Student: The target is Gamma-butyrobetaine hydroxylase-like N-terminal domain-containing protein, from bacteria.

Target sequence: MGISRPRPIEIKRLPELPGLRVAWSDGHVSLFEGRALRLACPCATCIEEWSGEPILDPSTVPERVSAEDIQLVGLYGIRIGWSDGHGTGIYTFERLRALCPCETCASGRPGAAGAQRSSS

Starting antibody Fv: VH: EVQLVQSGAEVKKPGSSVKVSCKASGGSFSDSAISWVRQAPGQGLEWMGVIKLIPGNTNYAQKFQGRVTITADESTSTAYMELSSLRSEDTAVYYCARKEFTSEPFDSWGQGTLVTVSS VL: NFMLTQPHSVSESPGKTVTISCTRSSGSIVFFGVQWYQQRPGSAPTTVIYENSERPSGVPDRFSGSIDSSSNSASLTISGLKTEDEADYYCQSDDESGRNVVFGGGTKLTVL

This is the structural model for those sequences.
């Protein structure tokens, strides 16, 4: 490949956290807490499709929600079956990388210093 | 269910190379990570490296860096491991092992290929 | 990088319970999944436990796996031992980069 965007080379469930560990082609490693990733679900029942406003009420998401099933979607993302019964969102690899919680990725993300107030 | 069938036993001289094949059937090859693992007589399992068909990259254990080449041919659903500059210490059974991209366990193992390096 | 340390051998009588340990030398074991493989003589390995405690279809429930974060170790427990359980057992995990697979040194289980 002449030009490469980071892509997952390994995705693992971490049952003890719970969470996901993603190793990327550029050498980066992301550790996602299950609840944080669940709250970031991009599907139409979690985010209002037209406006992009959150629909999902965080209080309805269990503290220890976990990924029970992970399916590849084409060559561009994954679908996650969650322990709370939710499974309709597709996390693109670009979205997963953008959601990486490590200090380097978080400090470089737009809005990191000025986190927006939640609106329901 | 993926089944892995490896090429037959080989006898090699020191300094030569060996190329072992691993043909997959009965499932999807394209979402596979194919590792090569060897086992010297009376010894444990030793991971040599992997080819990941998504995104199509390789990684080798440091011990084998520079001597091992792992490739795959998707049209024949076959992975290959080539080990060069053979020595008597390379005498071992060589296994291929497959796992899905998003799964941890090696869910299929080949039957093993005995490579004997002797003068 | 890191090592997975197993006892060289364990033995126990039929019907009893044995536990095989697997200690990770660096990096918290909680952040890396542990798999267990059984290898009978002359055969390829087969998976008996993955993701610390999950059993593949067809593996009897007398095989169980666990993690102990305080000792940074994993355990394979086999209850109701049968003579057919006599085999070598290997733990396996990944390095911190996620690129390399590491096996433990293996444990020979003898069922007397």
């Amino acid at each position: 490949m002449g030009i490469s965007r980071p892509r997952p080379i390994e995705i693992k469930r971490l049952p003890e956290l719970p969470g996901l560990r993603v190793a990327w082609s550029d050498g980066h490693v992301s550790l996602f807490e299950g609840r944080a990733l669940r709250l970031a679900c991009p599907c139409a029942t979690c985010i209002e499709e037209w406006s992009g406003e959150p629909i999902l009420d965080p209080s309805t998401v269990p503290e220890r929600v976990s990924a029970e099933d992970i399916q590849l979607v084409g060559l561009y993302g994954i679908r996650i079956g969650w322990s709370d019964g939710h499974g309709t969102g597709i996390y693109t690899f670009e979205r997963l990388r953008a959601l990486c919680p490590c200090e380097t990725c978080a400090s470089g993300r737009p809005g990191a210093a000025g986190a927006q107030r939640s609106s329901s | 269910e993926v089944q892995l069938v490896q090429s037959g036993a080989e006898v090699k001289k020191p300094g030569s190379s060996v190329k072992v094949s691993c043909k997959a059937s009965g499932g999807s090859f394209s979402d596979s990570a194919i590792s090569w693992v060897r086992q010297a007589p009376g010894q444990g399992l030793e991971w040599m490296g992997v080819i990941k068909l998504i995104p199509g990259n390789t990684n080798y254990a440091q011990k084998f860096q520079g001597r091992v080449t792992i490739t795959a041919d998707e049209s024949t659903s076959t992975a290959y491991m080539e080990l060069s500059s053979l020595r008597s210490e390379d005498t071992a059974v060589y296994y291929c092992a497959r796992k899905e991209f998003t799964s941890e366990p090696f869910d299929s193992w080949g039957q093993g290929t005995l490579v004997t390096v002797s003068s | 990088n890191f090592m997975l340390t197993q006892p060289h051998s364990v033995s126990e009588s039929p019907g009893k319970t044995v536990t095989i340990s697997c200690t990770r030398s660096s990096g918290s074991i909680v952040f890396f999944g542990v798999q267990w493989y059984q290898q009978r003589p002359g055969s390829a390995p087969t998976t008996v436990i993955y993701e610390n405690s999950e059993r593949p279809s067809g593996v009897p429930d007398r095989f169980s796996g666990s993690i102990d974060s305080s000792s940074n170790s994993a355990s394979l427990t086999i209850s109701g031992l049968k003579t057919e359980d006599e085999a070598d057992y290997y733990c396996q995990s990944d390095d911190e980069s996620g690129r390399n697979v590491v096996f433990g040194g293996g444990t020979k289980l003898t069922v007397l």

Tutor: All the structures and binding outcomes we discuss come from computation, and none has been measured.

Student: With each chain numbered sequentially, H: and L: marking the antibody's heavy and light chains, and target residues unprefixed, what does L:G98P do?

Tutor: It is computed to be unfavorable. L:G98, in CDR-L3, only grazes target E10, R21 and A23, and the proline mutant has no reliable predicted pose. Proline restricts the backbone, so it may prevent a loop shape that glycine allows.

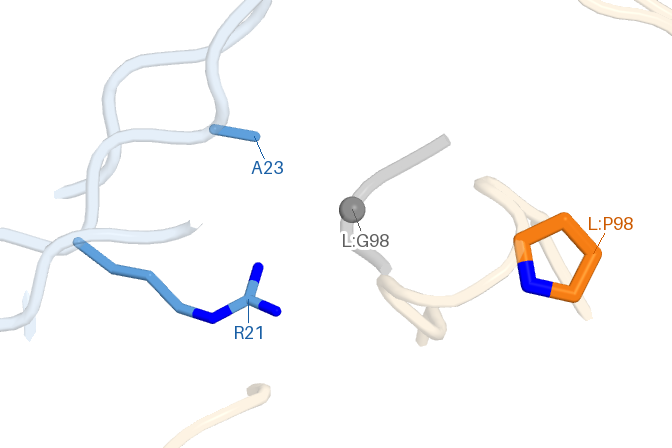
L:G98P laid onto the earlier pose near R21 and A23, with the old side chain gray, the new one orange and target residues blue. Each close-up shows one of several predicted models, with close polar atoms joined by dashes; some don't hold up in repeat predictions, and the text doesn't count them.

Student: What about L:G98Q at the same position?

Tutor: That is also computed to be unfavorable against the start, again without a dependable pose. Glutamine lacks proline's ring, so the two results together suggest that this spot needs glycine's small size or its backbone freedom.

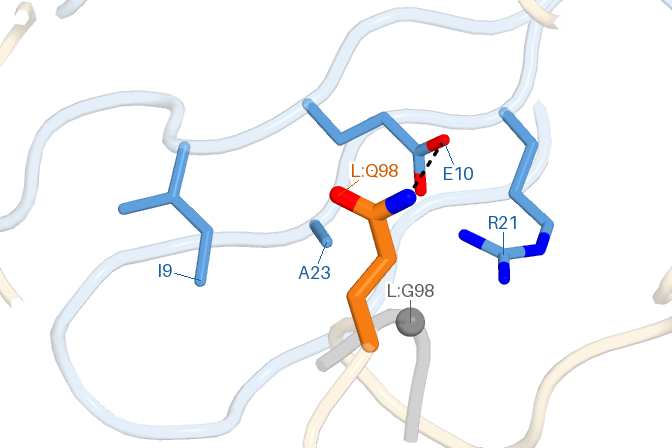
L:G98Q with target I9, E10, R21 and A23.

Student: How does L:S53N fare in CDR-L2?

Tutor: The change is computed to be unfavorable. L:S53 has no consistent contact with the target, and the asparagine mutant cannot be placed with confidence, so the contacts leave this result unexplained.

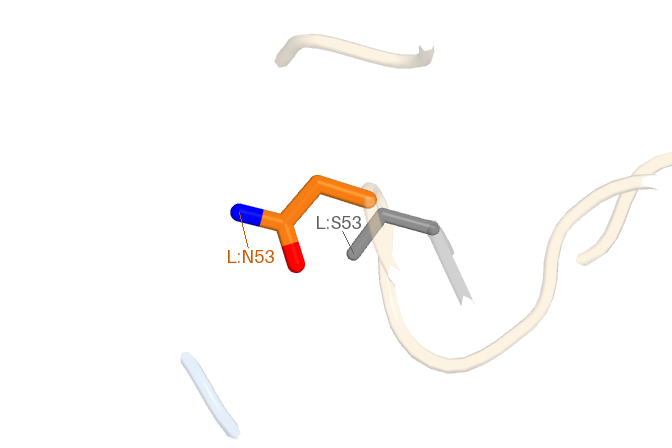
Close-up of L:S53N.

Student: And H:I54N, in CDR-H2?

Tutor: Its computed effect is unfavorable. H:I54 rests against L75 in a target loop, whereas the mutant's binding arrangement is uncertain. Asparagine is similar in size but polar, and probably makes a poor partner for a hydrophobic leucine.

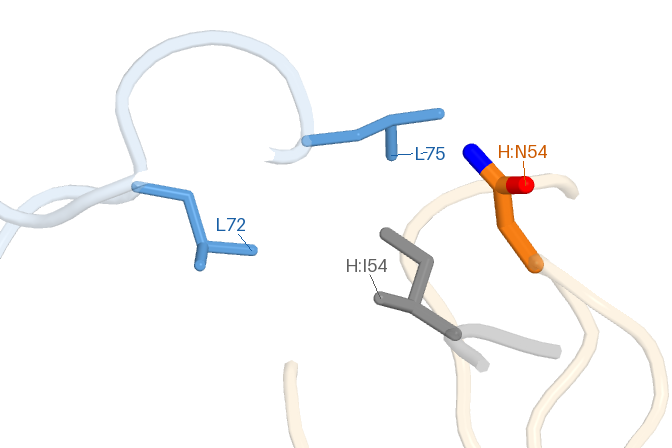
H:I54N laid onto the earlier pose, with target L72 and L75.

Student: What happens with L:D94Y in CDR-L3?

Tutor: It is computed to be unfavorable, so the start remains the best design so far. L:D94 lies against target K12 and forms a salt bridge with it, though it also sits near the like-charged E10. Tyrosine yields no trustworthy pose. Removing the charge or adding a bulky ring could be responsible.

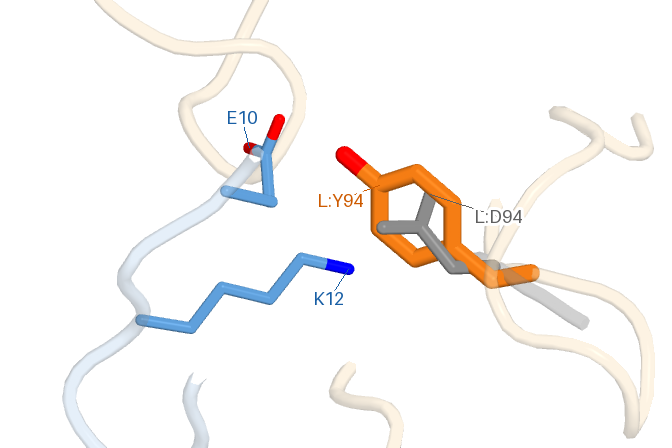
L:D94Y laid onto the earlier pose, with target E10 and K12.

Student: What does L:E54K do in CDR-L2?

Tutor: This charge reversal is computed to be strongly favorable, and the mutant becomes the best design so far. The glutamate has no steady target contact, while the lysine lies near target R13, another positive charge. That pairing would ordinarily repel, so the contacts do not explain the gain. An indirect effect on the loop or on overall charge is possible.

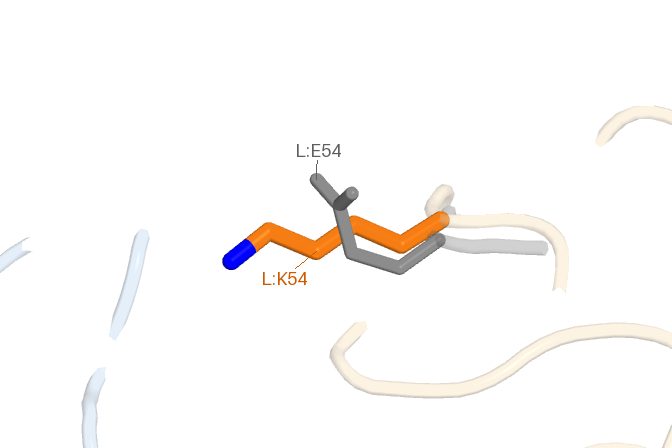
Close-up of L:E54K.

Student: With L:E54K carried forward, how does H:K99N fare?

Tutor: It is computed to be unfavorable. H:K99, in CDR-H3, forms a salt bridge with target E10 while sitting near the positive K12. The shorter, neutral asparagine hardly reaches E10. L:D94 gains a contact with R21, but in this design losing the charge pair seems to outweigh that and any relief from repulsion.

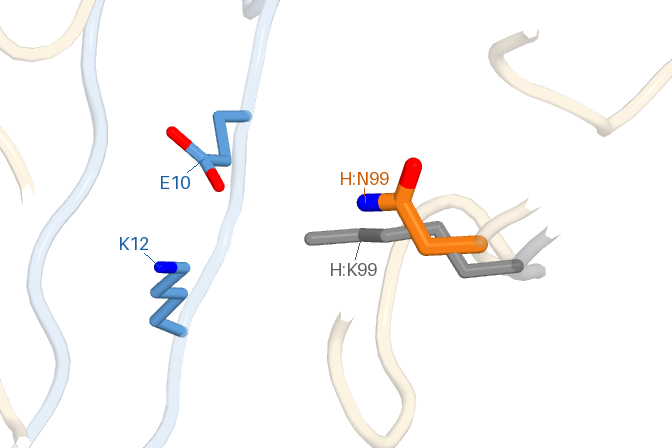
H:K99N with target E10 and K12.

Student: And H:K52S, in CDR-H2?

Tutor: The computed effect is about neutral, and lysine stays. H:K52 lies against target I9, hydrogen bonds to its backbone and forms a salt bridge with E10, whereas serine merely brushes I9. Elsewhere, L:R99 loses its hydrogen bonds to the W24 and S25 backbone and settles against G27. These polar contacts may add little net stability, since forming them means giving up contacts with water.

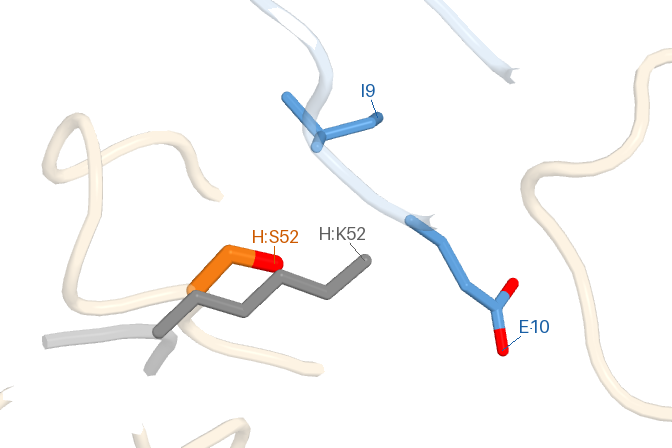
H:K52S with target I9 and E10.

Student: What comes of L:R99P in CDR-L3?

Tutor: This mutant is computed to be unfavorable. Arginine touches target I9 and donates hydrogen bonds to the backbone of W24 and S25. Proline keeps I9 and adds A23 but cannot donate such bonds. Target R21 also switches its hydrogen bonding from the backbone of L:F31 to those of L:D95 and L:G98. Because H:K52S loses the W24 and S25 bonds without penalty, an altered loop shape may be the greater cost.

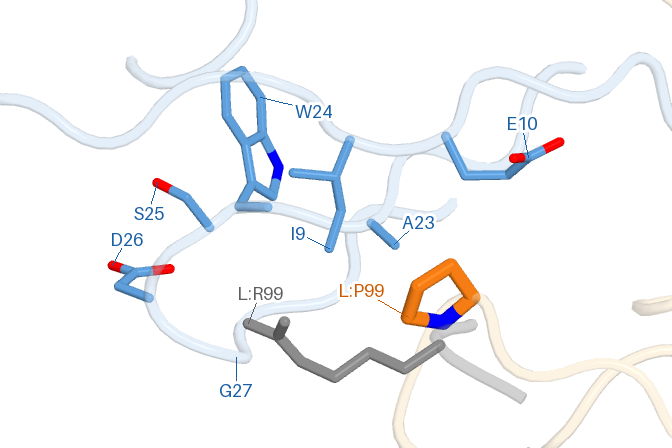
L:R99P with target I9, A23, W24, S25 and their neighbors.

Student: How about L:D94E?

Tutor: It is computed to be roughly neutral, so aspartate stays. In the best design so far, L:D94 forms salt bridges with target K12 and R21. The longer glutamate loses both and lies against E10, still a like charge, while R21 trades a backbone hydrogen bond with L:F31 for one with L:E96. Taken with tyrosine, this suggests that negative charge or modest bulk matters more than those particular bridges.

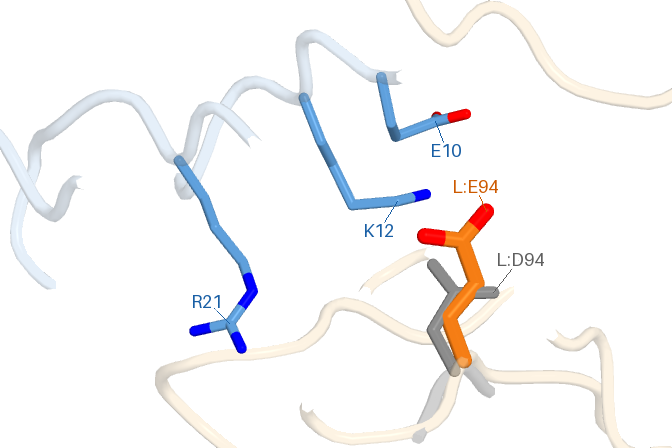
L:D94E with target E10, K12 and R21.

Student: What does H:F101I do in CDR-H3?

Tutor: Here the change is computed to be unfavorable. The phenylalanine ring covers a hydrophobic patch made of target P8, I9, I11 and L72. Isoleucine keeps only the packing with L72, adding a backbone-to-backbone hydrogen bond with I11. In this setting, the smaller side chain probably covers too little of the patch.

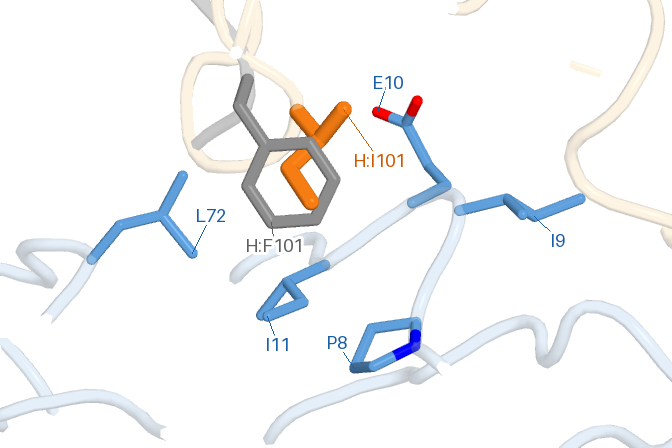
H:F101I with target P8, I9, I11 and L72.

Student: And L:G33N, in CDR-L1?

Tutor: That is computed to be favorable, and it joins L:E54K in the best design so far. Glycine makes no lasting contact, but asparagine hydrogen bonds to the backbone of target R13. H:S103 also gains a backbone hydrogen bond to K12. Securing this target strand plausibly outweighs the losses: the H:K99 salt bridge with E10, and the packing of H:K52 with I9 and H:F101 with P8.

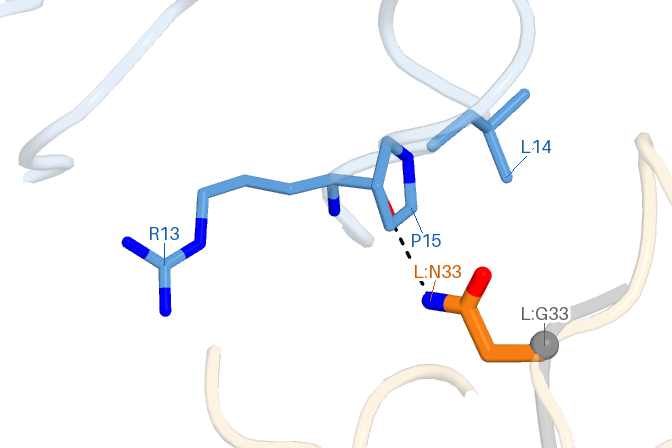
L:G33N with target R13, L14 and P15.

Student: What is the effect of L:N52K in CDR-L2?

Tutor: It is computed to be strongly unfavorable. L:N52 hydrogen bonds to E16 in a target loop, and no convincing pose emerges with lysine. Although lysine could in principle pair with glutamate, this position seems to need the short reach and geometry of the amide.

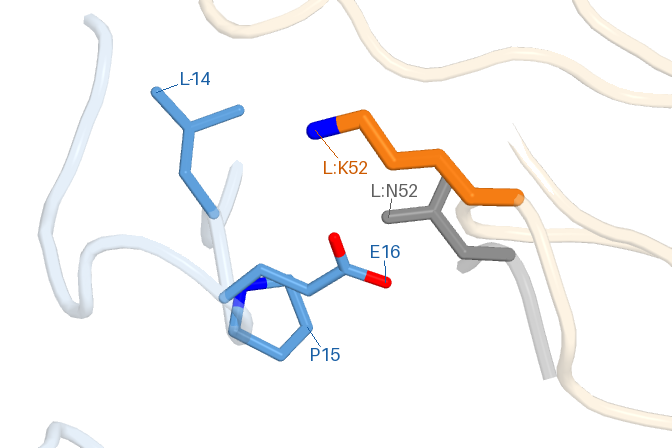
L:N52K with target L14, P15 and E16.

Student: How does H:F101I fare now that L:G33N is present?

Tutor: This time it is computed to be about neutral, and phenylalanine is retained. The ring here touches target I9, I11 and L72. Isoleucine holds both I9 and L72 and makes the backbone bond with I11, while H:K52 gains packing with I9 and E10, and H:I54 with L75. Those contacts may compensate, and the ring has no P8 contact to lose. The same change can thus fare differently in a different background.

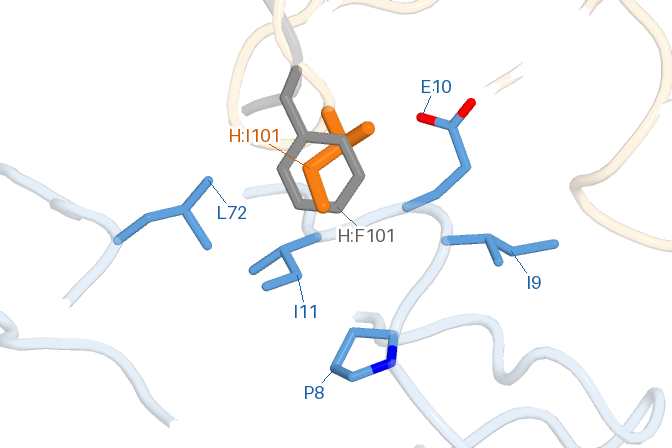
H:F101I in the design carrying L:G33N, with target P8, I9, I11 and L72.

Student: What about H:E104D in CDR-H3?

Tutor: The shorter acid is computed to be favorable and enters the best design so far. Both glutamate and aspartate lie against target K12, so the differences appear elsewhere. H:I54 gains contact with L75, H:F101 with P8 and H:T102 with I70, while H:P55 leaves R7. The shorter side chain may let the heavy-chain loops settle closer to the hydrophobic surface.

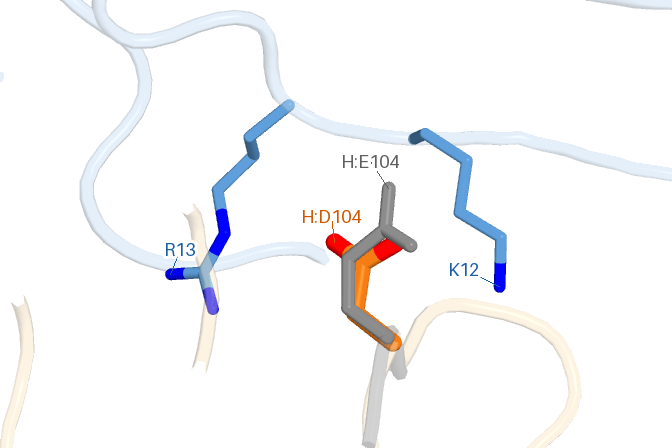
H:E104D with target K12 and R13.

Student: And L:F31I, in CDR-L1?

Tutor: Its computed effect is essentially neutral, so it is not kept. Phenylalanine nestles against target L17 and L31. Isoleucine touches L14 and L31, and its backbone hydrogen bonds to R21. This group of leucines appears to accept either hydrophobic shape.

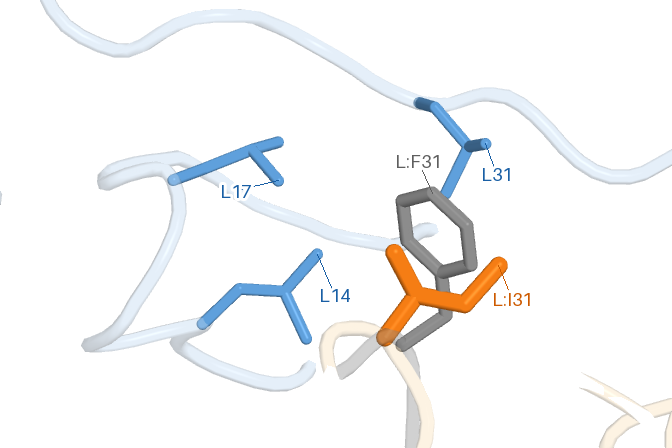
L:F31I with target L14, L17 and L31.

Student: Which design comes out best overall?

Tutor: The one carrying L:E54K, L:G33N and H:E104D. Together they are computed to be strongly favorable relative to the start, with moderate confidence in the predicted interface.

Final design: VH: EVQLVQSGAEVKKPGSSVKVSCKASGGSFSDSAISWVRQAPGQGLEWMGVIKLIPGNTNYAQKFQGRVTITADESTSTAYMELSSLRSEDTAVYYCARKEFTSDPFDSWGQGTLVTVSS VL: NFMLTQPHSVSESPGKTVTISCTRSSGSIVFFNVQWYQQRPGSAPTTVIYENSKRPSGVPDRFSGSIDSSSNSASLTISGLKTEDEADYYCQSDDESGRNVVFGGGTKLTVL

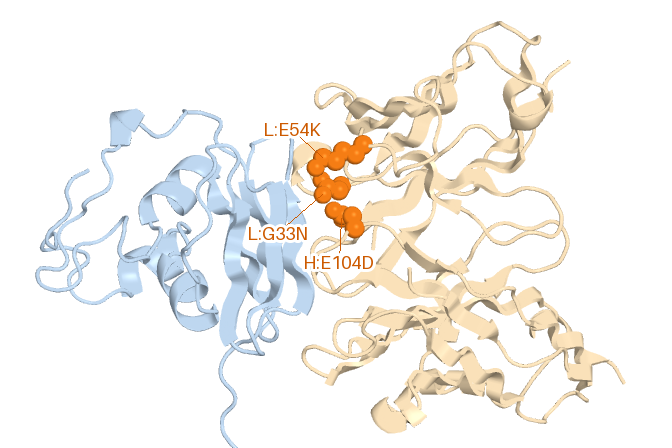
The final complex, with the target pale blue, the binder pale orange and the side chains from L:E54K, L:G33N and H:E104D as orange spheres.

Student: So what does this target want from a binder?

Tutor: The predictions favor hydrophobic cover on either side of the target strand running from I9 to L14. On one side, H:F101 covers P8, I9, I11 and L72, helped by H:I54 on L75 and H:T102 on I70. On the other, L:F31 meets target L17 and L31. Isoleucine can replace L:F31, but matches H:F101 in only one background.

They also favor short polar side chains: L:N33 for the R13 backbone, L:N52 for E16 and H:D104 beside K12. L:E51 supplies a salt bridge to R13, and either acid serves at L:94. Lysine is strongly preferred to glutamate at L:54, for reasons the contacts do not reveal.

The predictions argue against proline at L:98 or L:99, glutamine at L:98, tyrosine at L:94, asparagine at H:54, H:99 or L:53, and especially lysine at L:52. Charge pairing alone is a poor guide here, and side-chain reach and loop shape appear to matter at least as much.